# Substitutions in a minibinder against an ester cyclase

The target is an ester cyclase from Streptosporangiaceae, possibly one domain of the protein.

Target sequence: MDGRAEAQHRSMPTMTQRLLRLWERPLDGDAEAAFREVYADPVRVNGALLPVSGLVERARALHTAYEGRVTELVDEIETPGRLVVGFRMRARHTGPLQTPLGTVPPTGREVVIRVTDILTVEDGMITDIWMVADELGLLLQLDAVRAAEGVR

Starting binder: MKVEIDVKFENLPLEFKMYEDSDDLEALTDKVESGVRYLLPNLPGQPFTLTLRRLDDDDDDDDEVEVEVEEQ

Predicted starting complex, target first:
Amino acid sequence: MDGRAEAQHRSMPTMTQRLLRLWERPLDGDAEAAFREVYADPVRVNGALLPVSGLVERARALHTAYEGRVTELVDEIETPGRLVVGFRMRARHTGPLQTPLGTVPPTGREVVIRVTDILTVEDGMITDIWMVADELGLLLQLDAVRAAEGVR
Amino acid sequence: MKVEIDVKFENLPLEFKMYEDSDDLEALTDKVESGVRYLLPNLPGQPFTLTLRRLDDDDDDDDEVEVEVEEQ
């Protein structure tokens, strides 16, 4: 048996490692081609189809709103056809952040966002993303949401 | 036109404050209502008041639009 073959298998990047690199690196060159190496086009996100160009725009929004982004893996569970990833994204809020309720102007604050992704993987490609991010916690850290005044 | 967006819930001790550039306050109202339902999908029917205030000129208090939103 060739021990070299076993070492090569262990040295290949996992899907999680590929995703972390893809979302953290600068969006230069052909970002859509890079995302298509990992994601189906379109991919289903929380029940709705999104073209890969939409994922690239989401990545661009992250680079616009935040500096110093670091992803800290909390847990990873892999089964046939499924990958579950829990992580914290730490960053400094230095640019405008788009939200469903409007824009939060840059605050300069450091934030921690907890995220869980449930990914469906078919033939080495992500076809479905069911994700939850702690969006309320983010808005609280940015002082974009507060307790109502006068509550007893 | 820069607009301040304030969302106050009647029955929750939460107030959201956001900003947007918009010349169409009716369209902005629809966008924010949709955003509240997206952000808080487990709280259907929670009434809230949406206040939109223009920030371009501080010499006129009549630049506010208030909308009450309730879903049964």

The site spans target residues T99 to P105 and D143 to G150, both mixing strand and loop, plus helical E135, L136 and L139. The binder has 72 residues, so higher numbers always belong to the target. All structures and outcomes here are computed, and none has been measured.

Each step is compared with the running best, initially the starting binder.

## E15->T + E20->Y

Problem: Both glutamates lie on the binder's second strand, with no reliable placement on the target. Does E15->T + E20->Y weaken binding?

Solution: Yes, predicted binding declines. The variant cannot be placed either, so contacts offer no explanation. The starting binder stays.

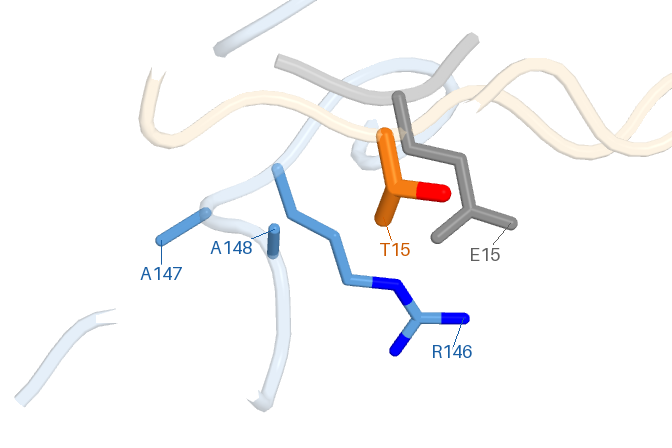
E15->T near target R146, A147 and A148, with old side chains gray, new ones orange and target residues blue. Each close-up shows one of several predicted models, with close polar atoms joined by dashes; the discussion ignores those that don't recur across predictions.

## L39->F

Problem: L39 sits on the binder's helix, still without defined contacts. If we introduce L39->F, should we expect improvement?

Solution: Yes, improvement is expected, and a credible complex emerges. F39 packs against target P100, L101, E135 and L139. Its larger ring probably fills this mostly hydrophobic patch better than leucine. F39 is carried forward.

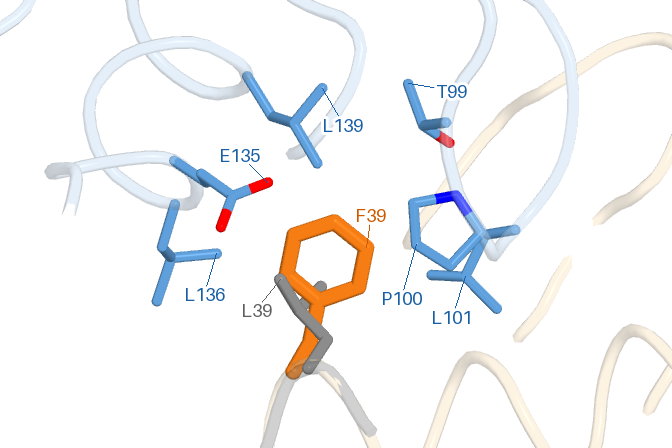
L39->F with target P100, L101, E135 and L139.

## P13->V + E20->Q + V32->A

Problem: On the second strand, P13 pairs backbones with target A148 and E20 hydrogen-bonds to T103. Helical V32 grazes L101. Is P13->V + E20->Q + V32->A harmful or helpful?

Solution: Very helpful, the prediction suggests, and all three are kept. V13 and A32 retain the old contacts, while Q20 bonds to L101's backbone instead. Binder L14 gains A147, and M18 loses A144. Valine may suit the strand better than proline, but no substitution can be credited alone.

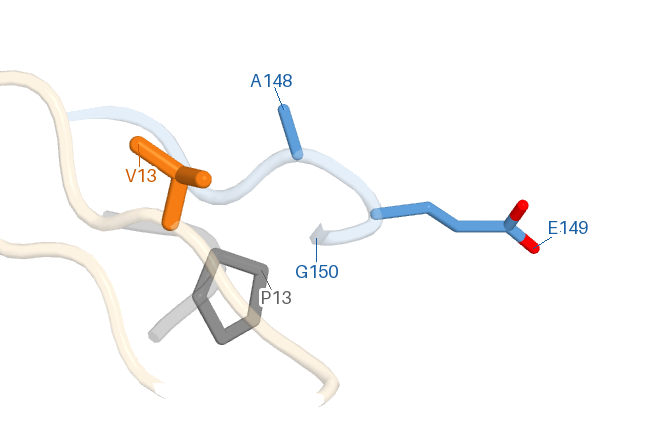
P13->V beside target A148, E149 and G150.

## M18->Q

Problem: M18, on the second strand, packs against target L101, G102, V104 and L139. Does M18->Q disrupt association?

Solution: Yes, predicted association is severely disrupted, leaving no dependable binding position. Glutamine is similar in length, but its polar amide probably suits this greasy pocket poorly. M18 stays.

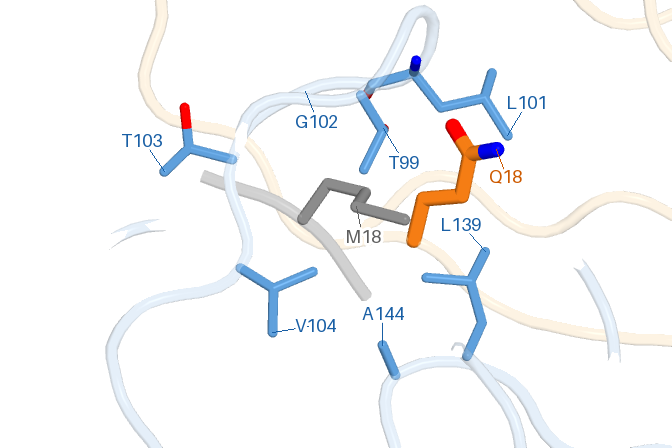
M18->Q overlaid on the earlier pose, with target L101, V104 and L139.

## E10->Q + E15->N

Problem: Loop residue E10 has no lasting target contact. E15 pairs backbones with target R146, packs against it and forms a salt bridge. Explain what E10->Q + E15->N does to binding.

Solution: It leaves predicted binding about unchanged and is not kept. Q10 stays free, N15 retains only the backbone bond, and binder K17 now lies near the similarly charged R146. The salt bridge seems dispensable.

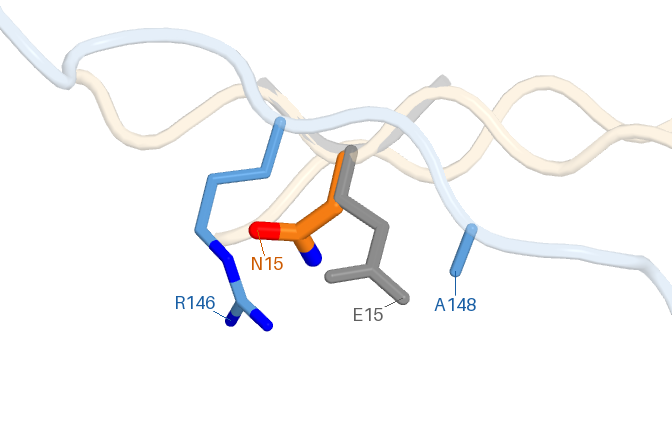
E15->N beside target R146 and A148.

## E15->N + M18->D

Problem: E15 engages target R146, and M18 occupies the L101, V104 and L139 pocket. Does E15->N + M18->D weaken binding?

Solution: Yes, sharply in the prediction, and the binder loses its placement. Since N15 was just tolerated, the likely cause is aspartate, whose charge is costly to bury. Neither is kept.

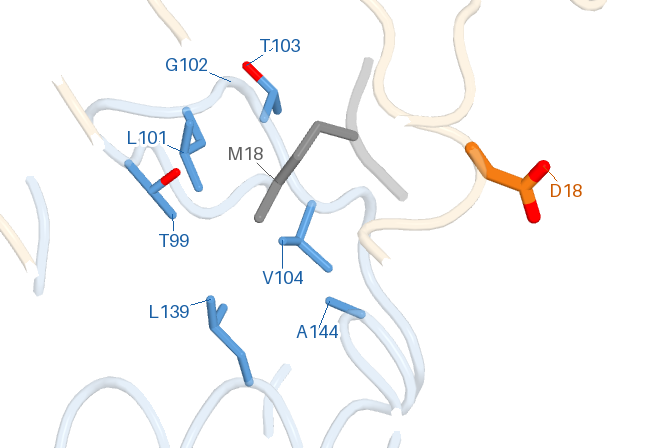
M18->D overlaid on the earlier pose, with target L101, V104 and L139.

## E15->L + Y19->E

Problem: E15 bridges to target R146. Along the same strand, Y19 pairs backbones with T103 and packs against T103 and P105. If we introduce E15->L + Y19->E, should we expect improvement?

Solution: Yes, improvement is expected, and both are kept. The backbone bonds survive. L15 packs against R146 without a salt bridge, and E19 rests on P105. Leucine may suit arginine's hydrocarbon stem, though these contacts do not clearly explain the gain.

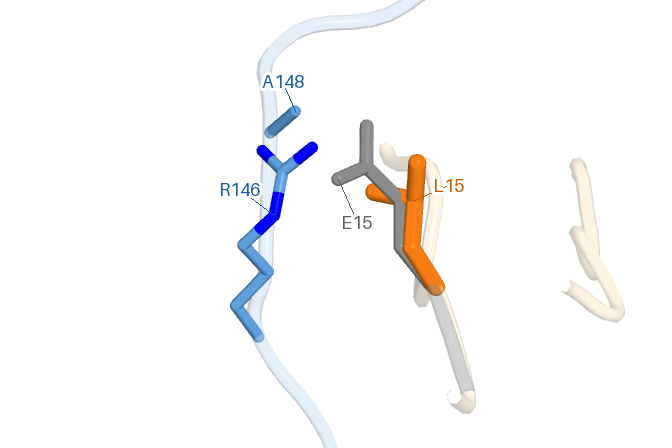
E15->L beside target R146 and A148.

## F16->M + E19->D + K31->W

Problem: Strand residue F16 packs against target L101, L136, L139 and V145. E19 pairs with T103, and helical K31 skims P100 to G102. Is F16->M + E19->D + K31->W harmful or helpful?

Solution: Very harmful, apparently: the prediction settles on no clear complex. Losing F16's ring is a plausible cause, though aspartate is also a poor strand former and tryptophan adds bulk. All are dropped.

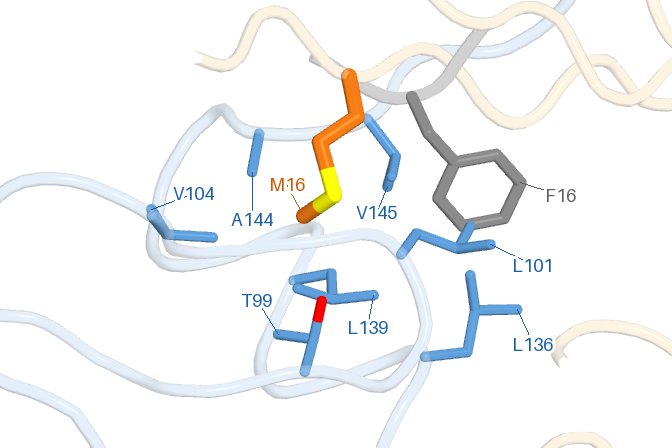
F16->M with target L101, L136, L139 and V145.

## L14->F + F16->W + Y38->E

Problem: Strand residue L14 rests on target A147, and F16 fills its hydrophobic pocket. Helical Y38 packs against P100 and E135, hydrogen-bonding to the latter. Does L14->F + F16->W + Y38->E disrupt association?

Solution: Yes, modelled association is badly disrupted, with no trustworthy placement. The larger rings may crowd the interface, and E38 may repel target E135. None is kept.

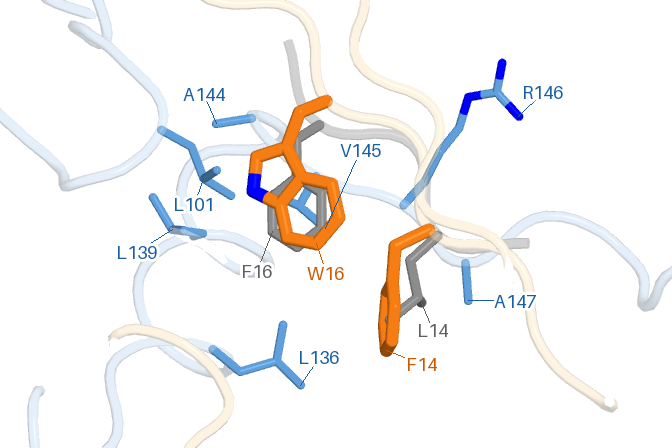
F16->W and L14->F with target L101, L139, V145 and A147.

## N11->L + L14->W

Problem: Loop residue N11 shares a backbone hydrogen bond with target G150, and L14 touches A147. Explain what N11->L + L14->W does to binding.

Solution: It greatly impairs predicted binding, and the pose becomes uncertain. Tryptophan may be too bulky here, as phenylalanine may have been, or the loop may need asparagine to turn. Both are dropped.

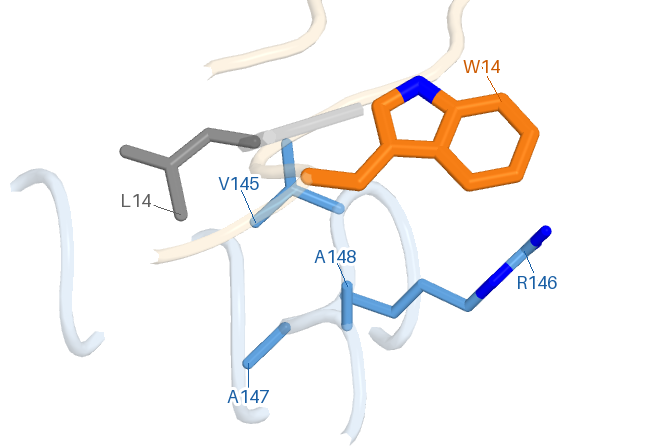
L14->W beside target V145 to A148.

## D6->S + P44->E

Problem: Neither D6, on the first strand, nor loop residue P44 touches the target consistently. Does D6->S + P44->E weaken binding?

Solution: No, it strengthens predicted binding, and both are kept. The new residues also lack steady contacts, so the interface does not explain this. An effect on the binder's own fold is possible.

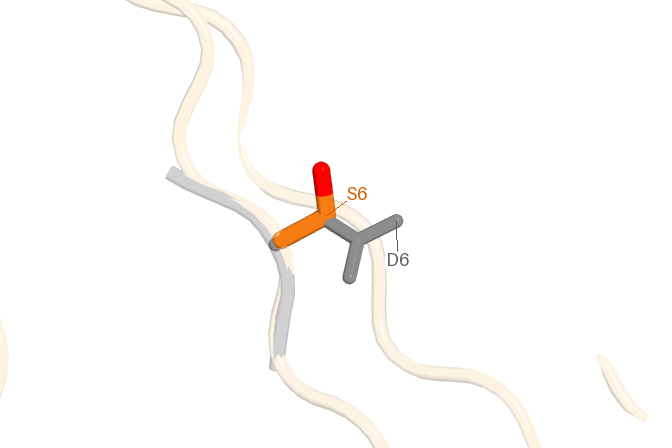
D6->S, with no target residue close enough to draw.

## E4->R + L15->E + R54->N

Problem: First-strand E4 forms a salt bridge with target R146. L15 pairs with R146 and packs against it and A148. Third-strand R54 has no regular partner. If we introduce E4->R + L15->E + R54->N, should we expect improvement?

Solution: No, expect no meaningful change. R4 loses its bridge, E15 supplies one while keeping leucine's contacts, and N54 stays free. Binder V36 now packs against L101. The exchanged bridges may offset each other, and the running best stands.

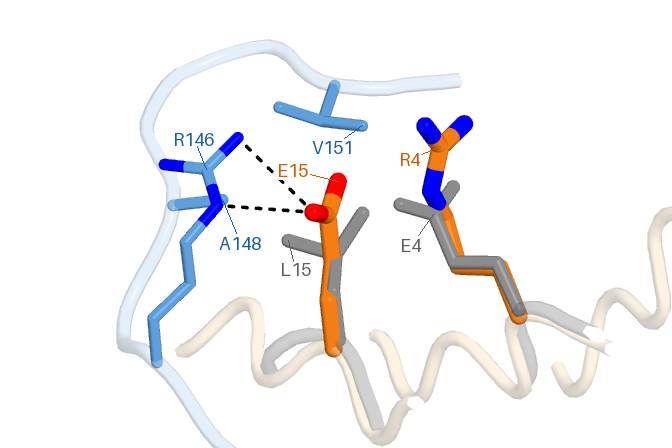
L15->E and E4->R near target R146, A148 and V151.

## V13->P + K17->D + F39->L

Problem: V13 and K17 pair backbones with target A148 and A144 respectively. F39 covers T99 to L101, E135 and L139. Is V13->P + K17->D + F39->L harmful or helpful?

Solution: Strongly harmful, by prediction, with no stable placement. Removing F39 undoes the substitution that first gave a credible complex, making it a leading suspect, though proline and aspartate may also unsettle the strand. All are dropped.

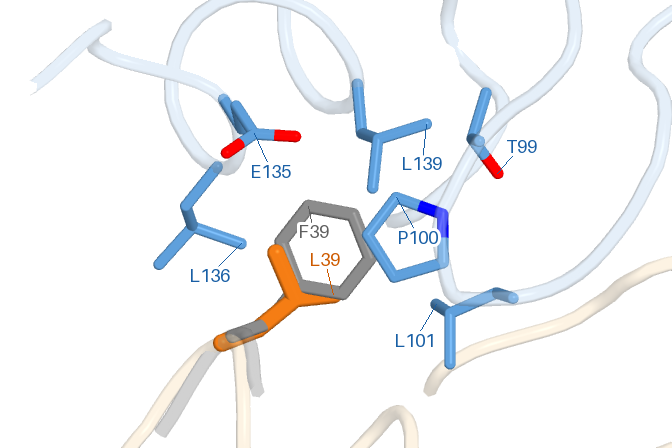
F39->L with target P100, L101, E135 and L139.

## K17->E

Problem: K17 meets target A144 through its backbone. Does K17->E disrupt association?

Solution: No, predicted association is essentially unaffected. E17 keeps that bond, and binder E19 adds packing against T103. Charge probably matters little where the backbone makes the contact. K17 stays.

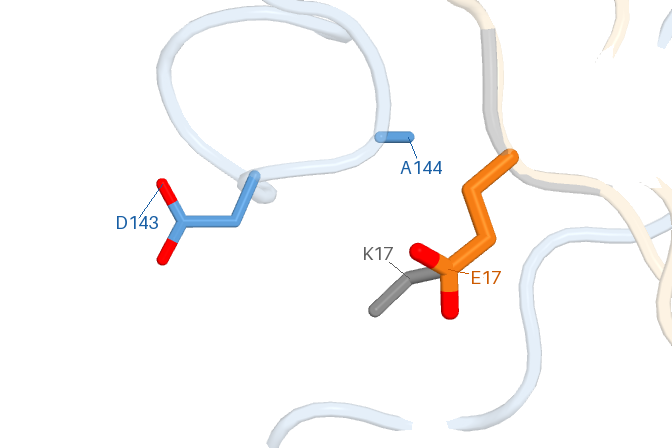
K17->E beside target D143 and A144.

## L15->Q + F16->H

Problem: L15 lies against target R146 and A148, and F16 sits among L101, L136, L139 and V145. Explain what L15->Q + F16->H does to binding.

Solution: It severely impairs computed binding, leaving the position unresolved. Position 15 has tolerated polar residues, so the smaller, polar histidine ring in a hydrophobic pocket is the likelier cause. Neither is kept.

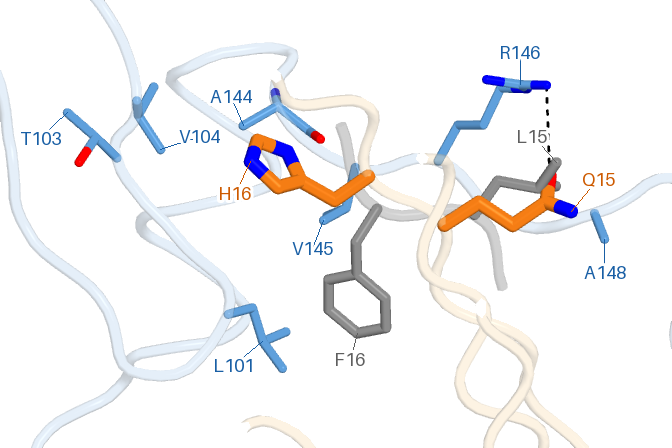
F16->H and L15->Q with target L101, V145, R146 and A148.

## K17->P + M18->F + Q20->D

Problem: K17 pairs with target A144, M18 fills its pocket, and Q20 bonds to L101's backbone. Does K17->P + M18->F + Q20->D weaken binding?

Solution: Yes, predicted binding falls steeply, and all are dropped. P17, lacking a backbone NH, merely packs against A144. F18 reaches only L101, and D20 disengages. Binder I5 loses L101, L15 loses A148, and E19 loses its T103 pairing. Proline and a rigid ring plausibly pry the strand away.

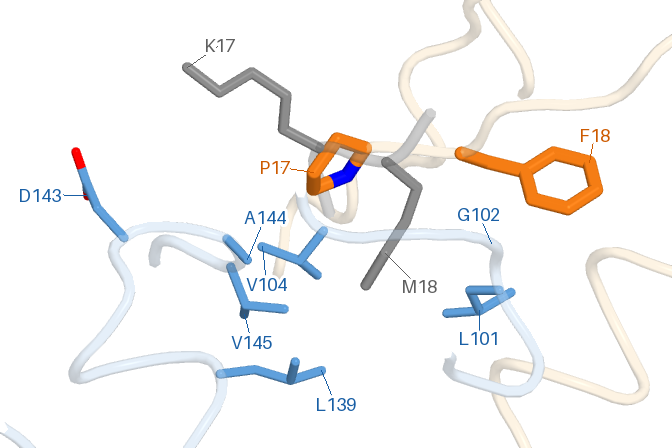
M18->F and K17->P with target L101, V104, L139 and A144.

## V13->A + L15->N + V36->T

Problem: V13 and L15 pair with and pack against target A148 and R146 respectively. Helical V36 brushes L101. If we introduce V13->A + L15->N + V36->T, should we expect improvement?

Solution: No, little change is expected. Both backbone bonds persist. A13 packs against V151 instead, N15 loses its packing, T36 still brushes L101, and binder L14 loses A147. Backbone pairing seems to matter more here than side chains. The running best stands.

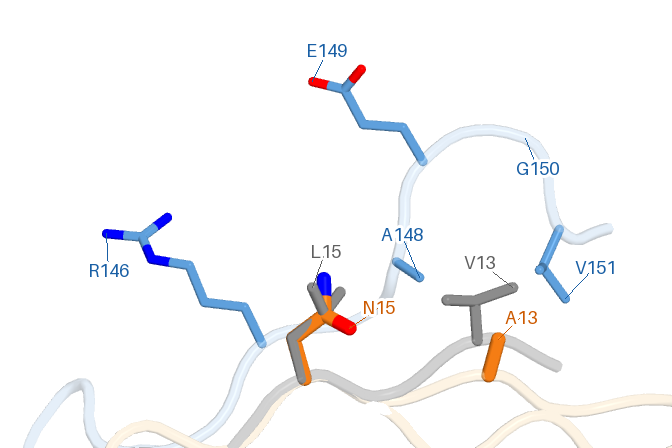
V13->A and L15->N near target R146, A148 and V151.

## What this target wants

The best design carries D6->S + P13->V + E15->L + Y19->E + E20->Q + V32->A + L39->F + P44->E. Its interface is confidently modelled, and its predicted binding far exceeds the start's.

Final binder: MKVEISVKFENLVLLFKMEQDSDDLEALTDKAESGVRYFLPNLEGQPFTLTLRRLDDDDDDDDEVEVEVEEQ

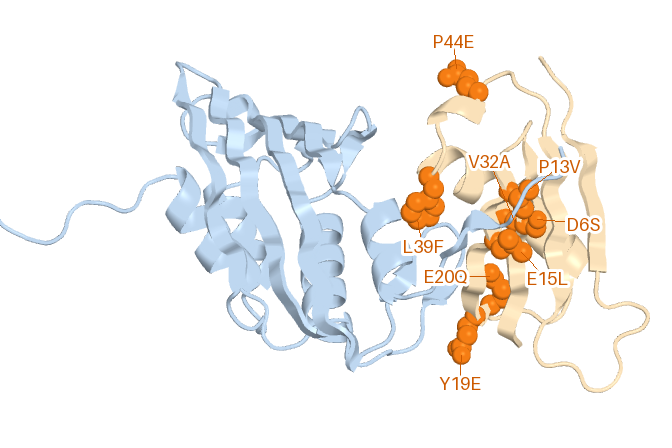
The final complex, target pale blue and binder pale orange, with side chains that differ from the start as orange spheres.

The predictions favor a binder strand whose positions 13, 15, 17 and 19 pair backbones with target A148, R146, A144 and T103. These positions accept varied side chains, and a salt bridge from position 15 appears optional.

Hydrophobic side chains around target L101 and L139 appear to anchor the complex. Single substitutions support flexible, nonpolar M18 and aromatic F39. F16 and moderately sized L14 also look important, though they were only changed in combinations. Y38 adds packing and a hydrogen bond at E135, and Q20 bonds to L101's backbone.

The predictions argue against polar residues at 16 or 18, bulkier ones at 14, 16 or 18, leucine at 39, and proline within the paired strand.